Interviewer: The target is uridylate kinase from a Euryarchaeota archaeon: MQDTIVIALGGSLLSSDESDKIDLWKIDFVNLIGSVLDSGMKIFIVVGGGKLARINISKAKKEGVDDEFKLDLIGIDATRENAREIIELFQNVQNLNKNVPQSIEEVSKSFENYDLTIMGGTVPGHTTDTVAIKLAKEIKSKLVVIATNVSHVYTGDPRKDRNATPIEKLSLKELGELSGVGKSIQPGSSFAVDPIGVSLAMDNNLPLVILNGHDVENLRKAIYGEPFKGTIVYGDD

The starting nanobody is: QVQLVESGGGLVQAEGSLRLSCLVSGDFFDLYAKGWYRQAPGKQREFVARIFRIGKTEYADSVRGRFTISKDNSKKTLYLQMGSLQPEDTAVYYCRLSRFDSYWGQGTQVTVSS

Co-folded model of the target and the binder:
């Protein structure tokens, strides 16, 4: 079975006030993905909505859309538009899926045909991280890399708690406790991964890597299994 | 608890071969780059070979072409096939997982007689 990696690519990584930074990031990211493909791996990228999703949802709310289901669909459409933009960066990749799959079942059915698959959201209520974790479970990937705008899982929300400290490694059980999975409504939720995704990772004993995806060299180190800046969430015994 | 258990060392004549194994307990085998280092008496520990999580390999110049690193993910075992051994290869060989909290094996002695 060919080795696989699933990358949740936070939508915040796709925008910058400085166009030169985002262009450089794209070049570095394309080179990294190319090197991983050259090693013989299959790569799955789940792209978030980021700024585009926020803009489209805000616009819909101003136009009177109040239905949470409809707002989620608008967000999903934004993630798929972002995924199409990322696909355009890889037109030189021979076994690229040029379409954006809309479900995990669609990806599973085409698994053997492609080495690089890039997608957005699937169903309302699922974040980018949750989609990536569900996909990794389905294709039996052994790791999900969550590339986001924060560097670590923290002991609390660093924007609200000045005493929050970064965590270098923790178990899936410990992550679940931080995120409030399966217990009381204890706030102080994990800043990095939503509870649905955490619960799914715990149920499947699926390791996670969380890191700031702006630093492409750091992302490379994590994918290669080298020391990196971020959090590794290991499986429970 | 992560444990690294090396085996396969021993005494061998020059030009001989040995295969070292490193069994890794826990999930860390699949997550980290992994490799072999060695330390001869009175010398610093030196890099021998590495296999990255994605399968790419690296070798020290002194062993390139003679040693082959490989892994078996299902057995959680790292291997070093050593060929054309020379007395200069005499050392304690260590298995290592790469991360910010490095894990070392206990080592296995390789002795190459002339």
């Amino acid at each position: 079975m060919q080795d696989t990696i699933v990358i949740a690519l936070g939508g915040s990584l796709l925008s910058s006030d400085e166009s030169d930074k985002i262009d450089l990031w794209k070049i570095d990211f394309v080179n990294l993905i190319g090197s991983v493909l050259d090693s013989g791996m299959k790569i799955f990228i789940v792209v978030g909505g980021g700024k585009l999703a926020r803009i489209n949802i805000s616009k819909a709310k101003k136009e009177g859309v109040d239905d949470e289901f409809k707002l989620d669909l608008i967000g999903i459409d934004a993630t798929r538009e972002n995924a199409r933009e990322i696909i355009e960066l890889f037109q030189n990749v021979q076994n690229l899926n040029k379409n954006v799959p809309q479900s995990i079942e669609e990806v599973s059915k085409s698994f053997e045909n492609y080495d690089l698959t890039i997608m957005g959201g699937t169903v309302p209520g699922h974040t980018t991280d949750t989609v990536a974790i569900k996909l990794a479970k389905e294709i039996k990937s052994k790791l999900v890399v969550i590339a986001t705008n924060v560097s670590h899982v923290y002991t609390g929300d660093p924007r609200k708690d000045r005493n929050a400290t970064p965590i270098e490694k923790l178990s899936l059980k410990e992550l679940g406790e931080l995120s409030g999975v399966g217990k009381s409504i204890q706030p102080g939720s994990s800043f990095a991964v939503d509870p649905i995704g955490v619960s799914l990772a715990m149920d499947n004993n699926l390791p996670l890597v969380i890191l700031n995806g702006h630093d492409v060299e750091n992302l490379r180190k994590a994918i290669y299994g080298e020391p990196f800046k971020g959090t590794i969430v290991y499986g429970d015994d | 608890q992560v444990q690294l258990v090396e085996s396969g060392g021993g005494l061998v004549q020059a030009e001989g071969s040995l295969r070292l194994s490193c069994l890794v307990s826990g999930d860390f085998f699949d997550l980290y780059a992994k490799g072999w280092y060695r330390q001869a008496p009175g010398k610093q520990r030196e890099f021998v070979a590495r296999i990255f999580r994605i399968g790419k390999t690296e070798y020290a110049d002194s062993v390139r072409g003679r040693f082959t690193i490989s892994k078996d993910n299902s057995k959680k075992t790292l291997y070093l096939q050593m060929g054309s051994l020379q007395p200069e290869d005499t050392a304690v060989y260590y298995c290592r997982l790469s991360r910010f909290d490095s894990y070392w094996g206990q080592g296995t002695q390789v002795t190459v007689s002339s």

How does it sit?

Designer: Its CDR1 loop lies against target P207, I232 and Y234, CDR2 gathers around target Y224, and CDR3 reaches target K169 and I232. All structures and outcomes here are computed, not measured.

Interviewer: What does the first step, D27P, do?

Designer: Binder D27, in CDR1, grazes target N205, G235 and D236. The substitution is predicted to be strongly advantageous and enters the working design. Proline rests against target Y234 and D237, and binder G26 gains a backbone hydrogen bond to D237. Removing a negative charge beside this acidic tail probably helps.

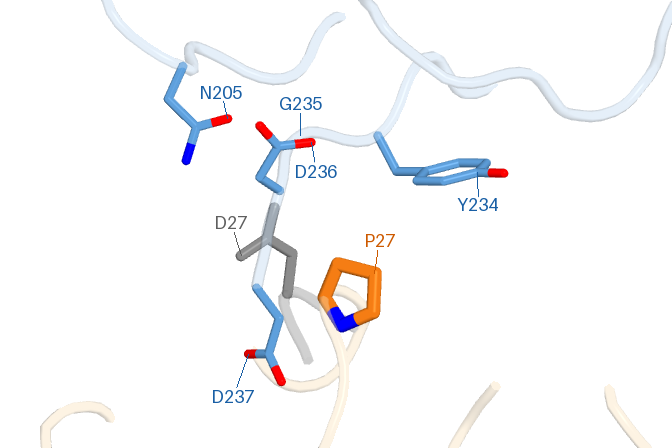
D27P near target Y234 and D237, with the old side chain gray, the new one orange and target residues blue. Each close-up shows one of several predicted models, with close polar atoms joined by dashes; the text follows the consensus of the predictions, so the two can differ.

Interviewer: And Y32M+I54G?

Designer: Binder Y32 touches target I232, while I54, in CDR2, nestles among target S39, M41, I223 and Y224. The pair is predicted to be severely damaging and is dropped. Methionine only brushes I232, and glycine trades the isoleucine's contacts for a backbone hydrogen bond to target D3. Lost hydrophobic packing at either position could be responsible.

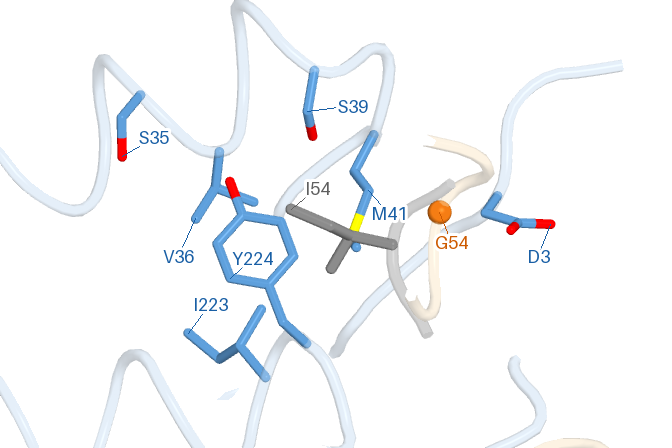
I54G among target D3, S39, M41, I223 and Y224.

Interviewer: What about F52D?

Designer: Binder F52, in CDR2, lies against target Y224 and E226. Aspartate is predicted to be severely damaging, so phenylalanine stays. The variant cannot be placed reliably, but swapping a ring for an acid near E226 plausibly costs packing and adds repulsion.

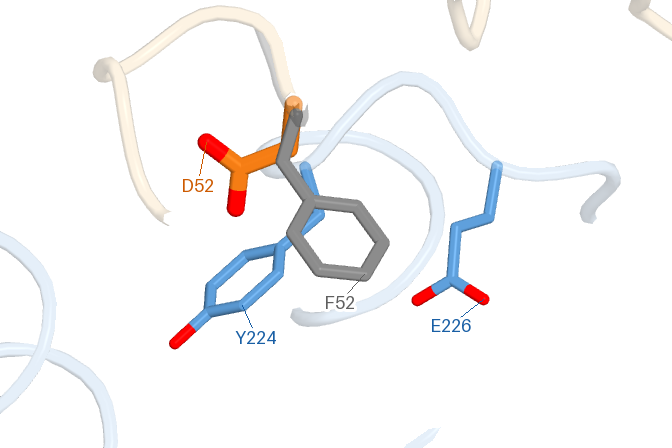
F52D overlaid on the earlier design's pose, beside target Y224 and E226.

Interviewer: How does P27D+D30S fare?

Designer: Binder P27 touches target Y234 and D237, while D30 has no steady partner. This step is predicted to be highly damaging and is discarded. Aspartate 27 brings like charge near D237, which loses its bonds to binder G26 and K76. Repulsion fits the first step, though the serine may contribute.

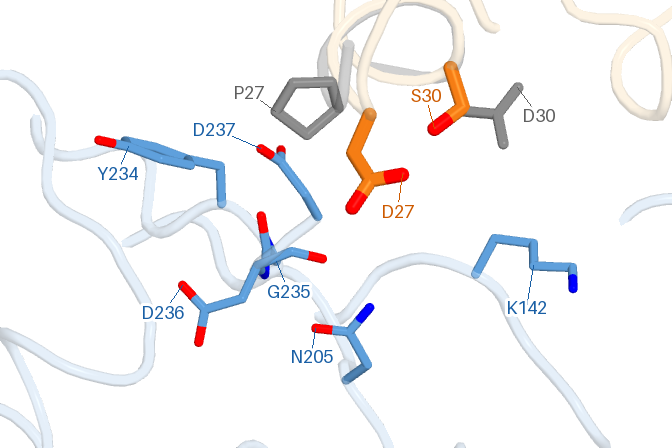
P27D+D30S with target K142, Y234 and D237.

Interviewer: And K56I?

Designer: In CDR2, K56 hydrogen-bonds to the backbone of target S35 and leans on S39 and Y224. Replacing it is predicted to be severely damaging, so lysine remains. Isoleucine keeps the packing but cannot make the hydrogen bond, suggesting that lysine's polar tip matters.

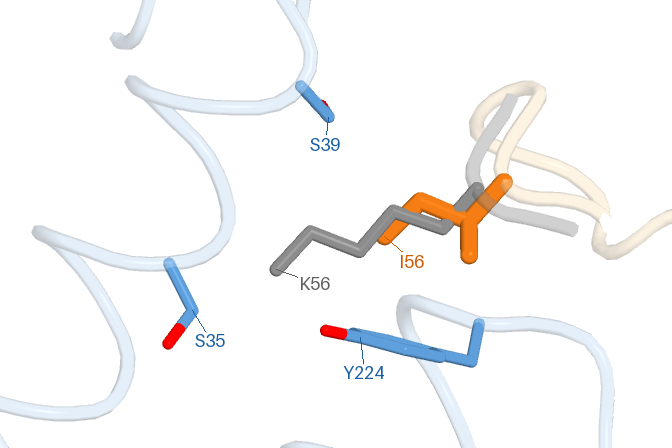
K56I beside target S35, S39 and Y224.

Interviewer: What happens with S98N+F100E in CDR3?

Designer: Binder S98 skims target G225 and P227, and F100 touches target K169. Together the substitutions are predicted to be advantageous, and both join the working design. Asparagine makes only light contact, glutamate settles against P227, and binder D101 regains a salt bridge to K169 seen in the starting design. Better charge pairing may explain it, but neither substitution is isolated.

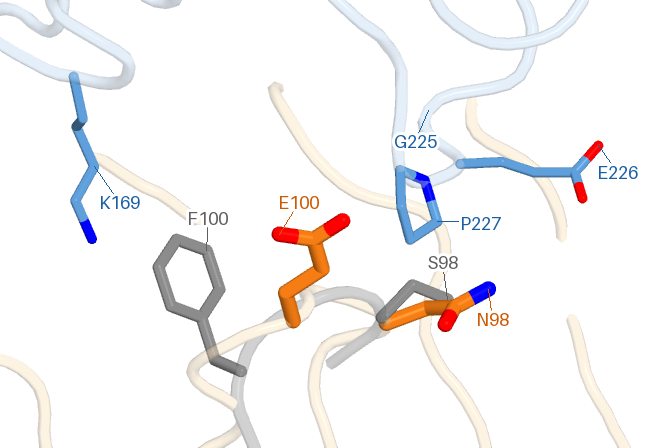
S98N+F100E near target K169, G225, E226 and P227.

Interviewer: What about F52L?

Designer: The binder's ring still contacts target Y224 and E226. Leucine is predicted to be damaging and is set aside. It touches only Y224, while binder I54 loses its hydrogen bond to target S39 and binder K56 leaves Y224. The ring may brace the whole loop.

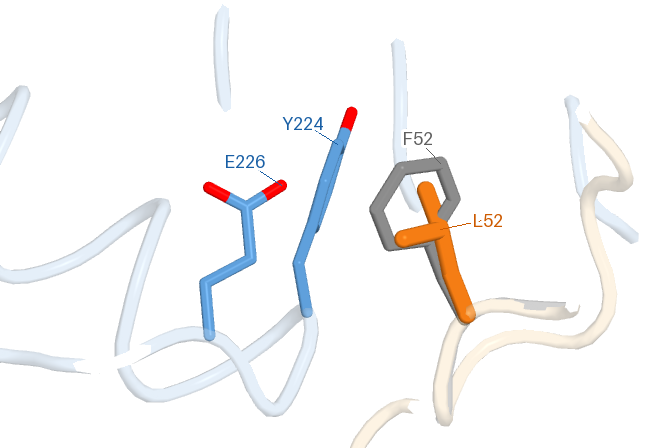
F52L beside target Y224 and E226.

Interviewer: And F52Y?

Designer: This exchanges the same ring, against target Y224 and E226, for tyrosine. It is predicted to be tolerated, with no real change, so the working design keeps phenylalanine. Both contacts survive, suggesting that the aromatic ring is what counts.

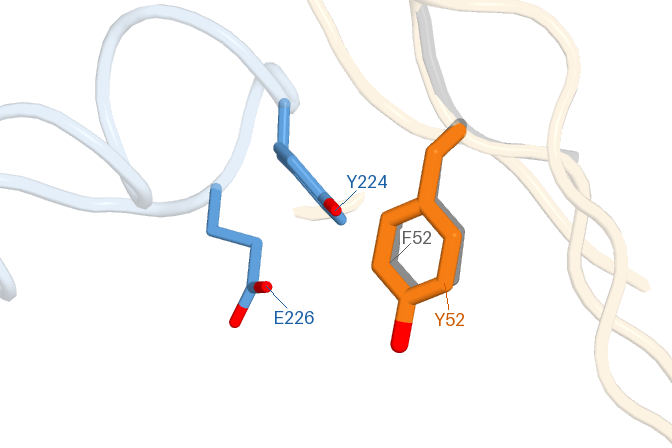
F52Y beside target Y224 and E226.

Interviewer: How about G26E+E100D?

Designer: Binder G26 now only grazes target D237, and E100 rests on target P227. The combination is predicted to be damaging and is not kept. Glutamate 26 still just grazes D237, the shorter aspartate scarcely reaches P227, and binder D101 loses its salt bridge. Either shorter reach or added acid near the tail could be the cause.

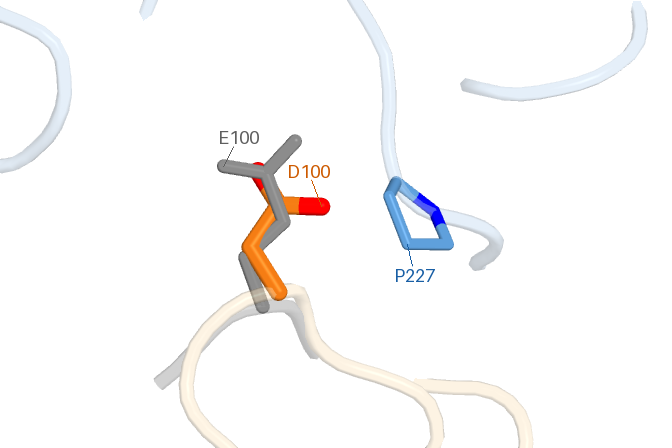
E100D next to target P227.

Interviewer: What does P27I+Y32F do?

Designer: Binder P27 sits on target Y234, and Y32 on target I232. Changing both is predicted to be damaging, so neither carries forward. Phenylalanine holds I232, and isoleucine spreads along target Y234 through D237. However, binder L31 leaves Y234 and binder R53 loses a hydrogen bond to target I223, which may outweigh the gains.

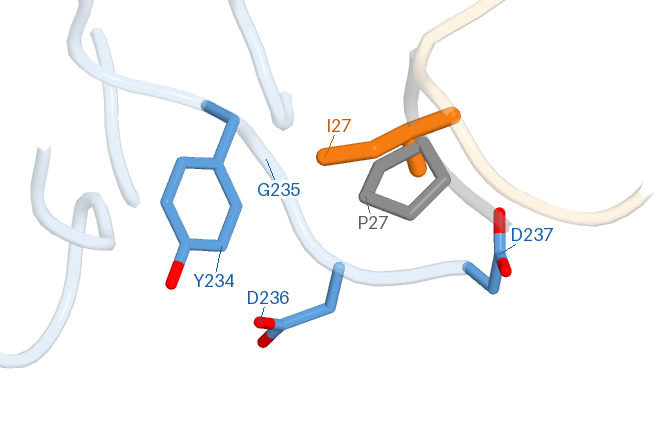
P27I along target Y234, G235, D236 and D237.

Interviewer: And P27I+F52Y?

Designer: Beforehand, binder P27 touches target Y234, and F52 touches target Y224 and E226. This pair is also predicted to be damaging and is dropped. Tyrosine preserves the ring's contacts and isoleucine reaches the tail, but binder F28 and L31 both lose Y234. Since F52Y alone is tolerated, isoleucine is the likelier cause, perhaps because rigid proline positions its neighbors.

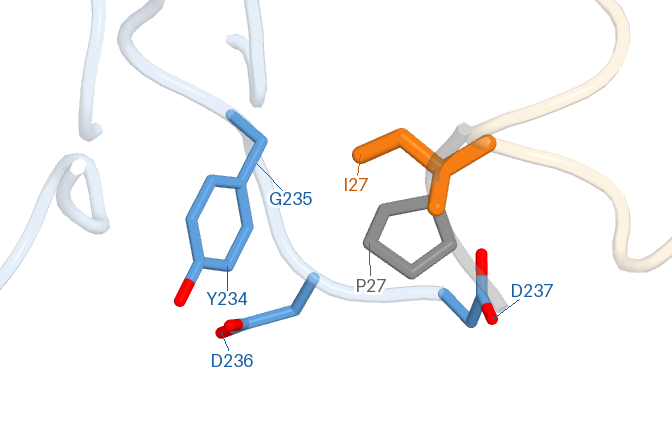
P27I with target residues Y234 through D237.

Interviewer: What about D30Y+R99S?

Designer: Binder D30 brushes target K142, while R99 brushes target K169 and P227. The step is predicted to be advantageous, and the working design takes both substitutions. Tyrosine lies against target D3 and K142 and hydrogen-bonds to D3, while serine only skims P227. Binder Y103 gains a hydrogen bond to K169, and binder R53 one to target A222. Tyrosine's reach may help, as may removing a positive charge near K169.

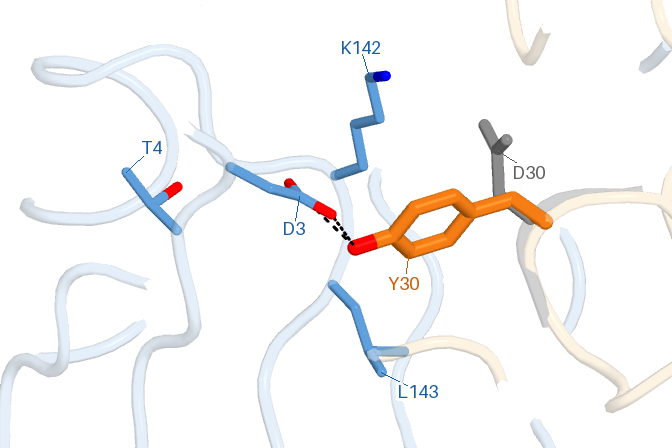
D30Y near target D3, T4, K142 and L143.

Interviewer: How does A33F+D101G fare?

Designer: Binder A33 shares a backbone hydrogen bond with target G225, and D101 pairs with target K169. The change is predicted to be damaging and is left behind. Phenylalanine keeps the backbone bond and adds contact with target E226, but glycine has no steady partner. The lost salt bridge is a plausible cause, though the bulky ring could contribute.

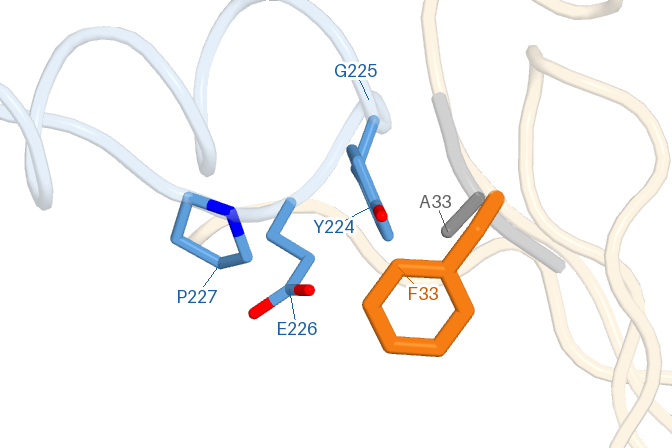
A33F beside target Y224, G225, E226 and P227.

Interviewer: And G26R+D101E?

Designer: Here the backbone of binder G26 bonds to target D237, and D101 still pairs with target K169. These substitutions are predicted to be damaging and are not adopted. Glutamate retains the salt bridge, but arginine hardly touches D237, binder Y30 loses target D3, and binder F28 loses K169. A shift in CDR1 may be responsible, driven by either substitution.

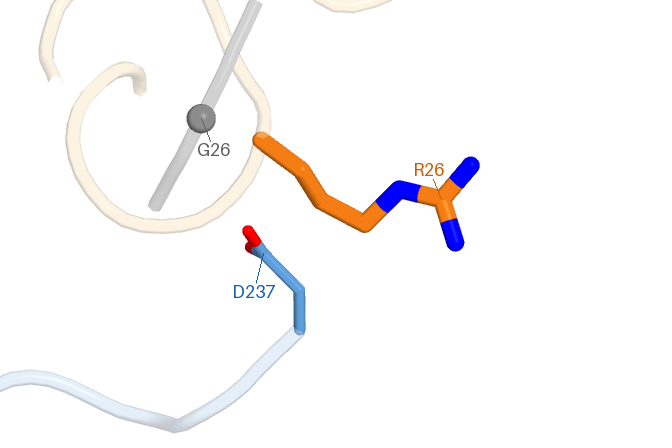
G26R next to target D237.

Interviewer: Which design comes out best overall?

Designer: The one carrying D27P+D30Y+S98N+R99S+F100E, a set predicted to be strongly advantageous over the start: QVQLVESGGGLVQAEGSLRLSCLVSGPFFYLYAKGWYRQAPGKQREFVARIFRIGKTEYADSVRGRFTISKDNSKKTLYLQMGSLQPEDTAVYYCRLNSEDSYWGQGTQVTVSS

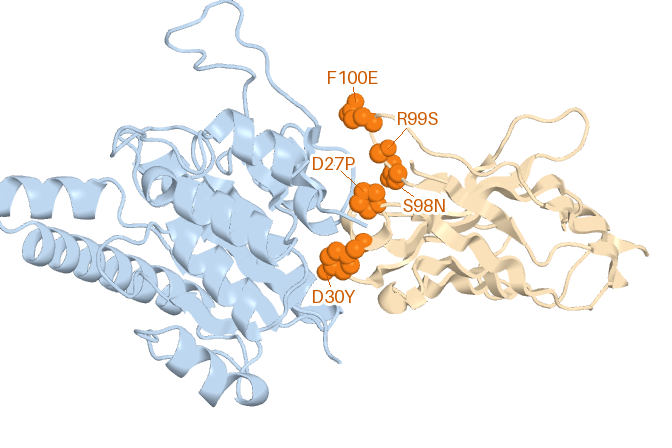
The whole final complex, with the target pale blue, the binder pale orange and side chains that differ from the start as orange spheres.

Interviewer: What does this target want from a binder?

Designer: In CDR1, the predictions favor glycine at 26 and proline at 27 beside the acidic tail, hydrophobic F28 and L31 on target Y234, and tyrosines at 30 and 32 against target D3 and I232. In CDR2, they favor an aromatic ring at 52 and hydrophobic bulk at 54 around target Y224, with binder R53 and K56 hydrogen-bonding to the target's backbone. In CDR3, they favor glutamate at 100 on target P227 and aspartate at 101 facing target K169, though that evidence comes from paired substitutions. They disfavor acids near target D237 or at binder position 52, stripping the polar tip from binder 56, and adding local contact at the expense of neighboring packing.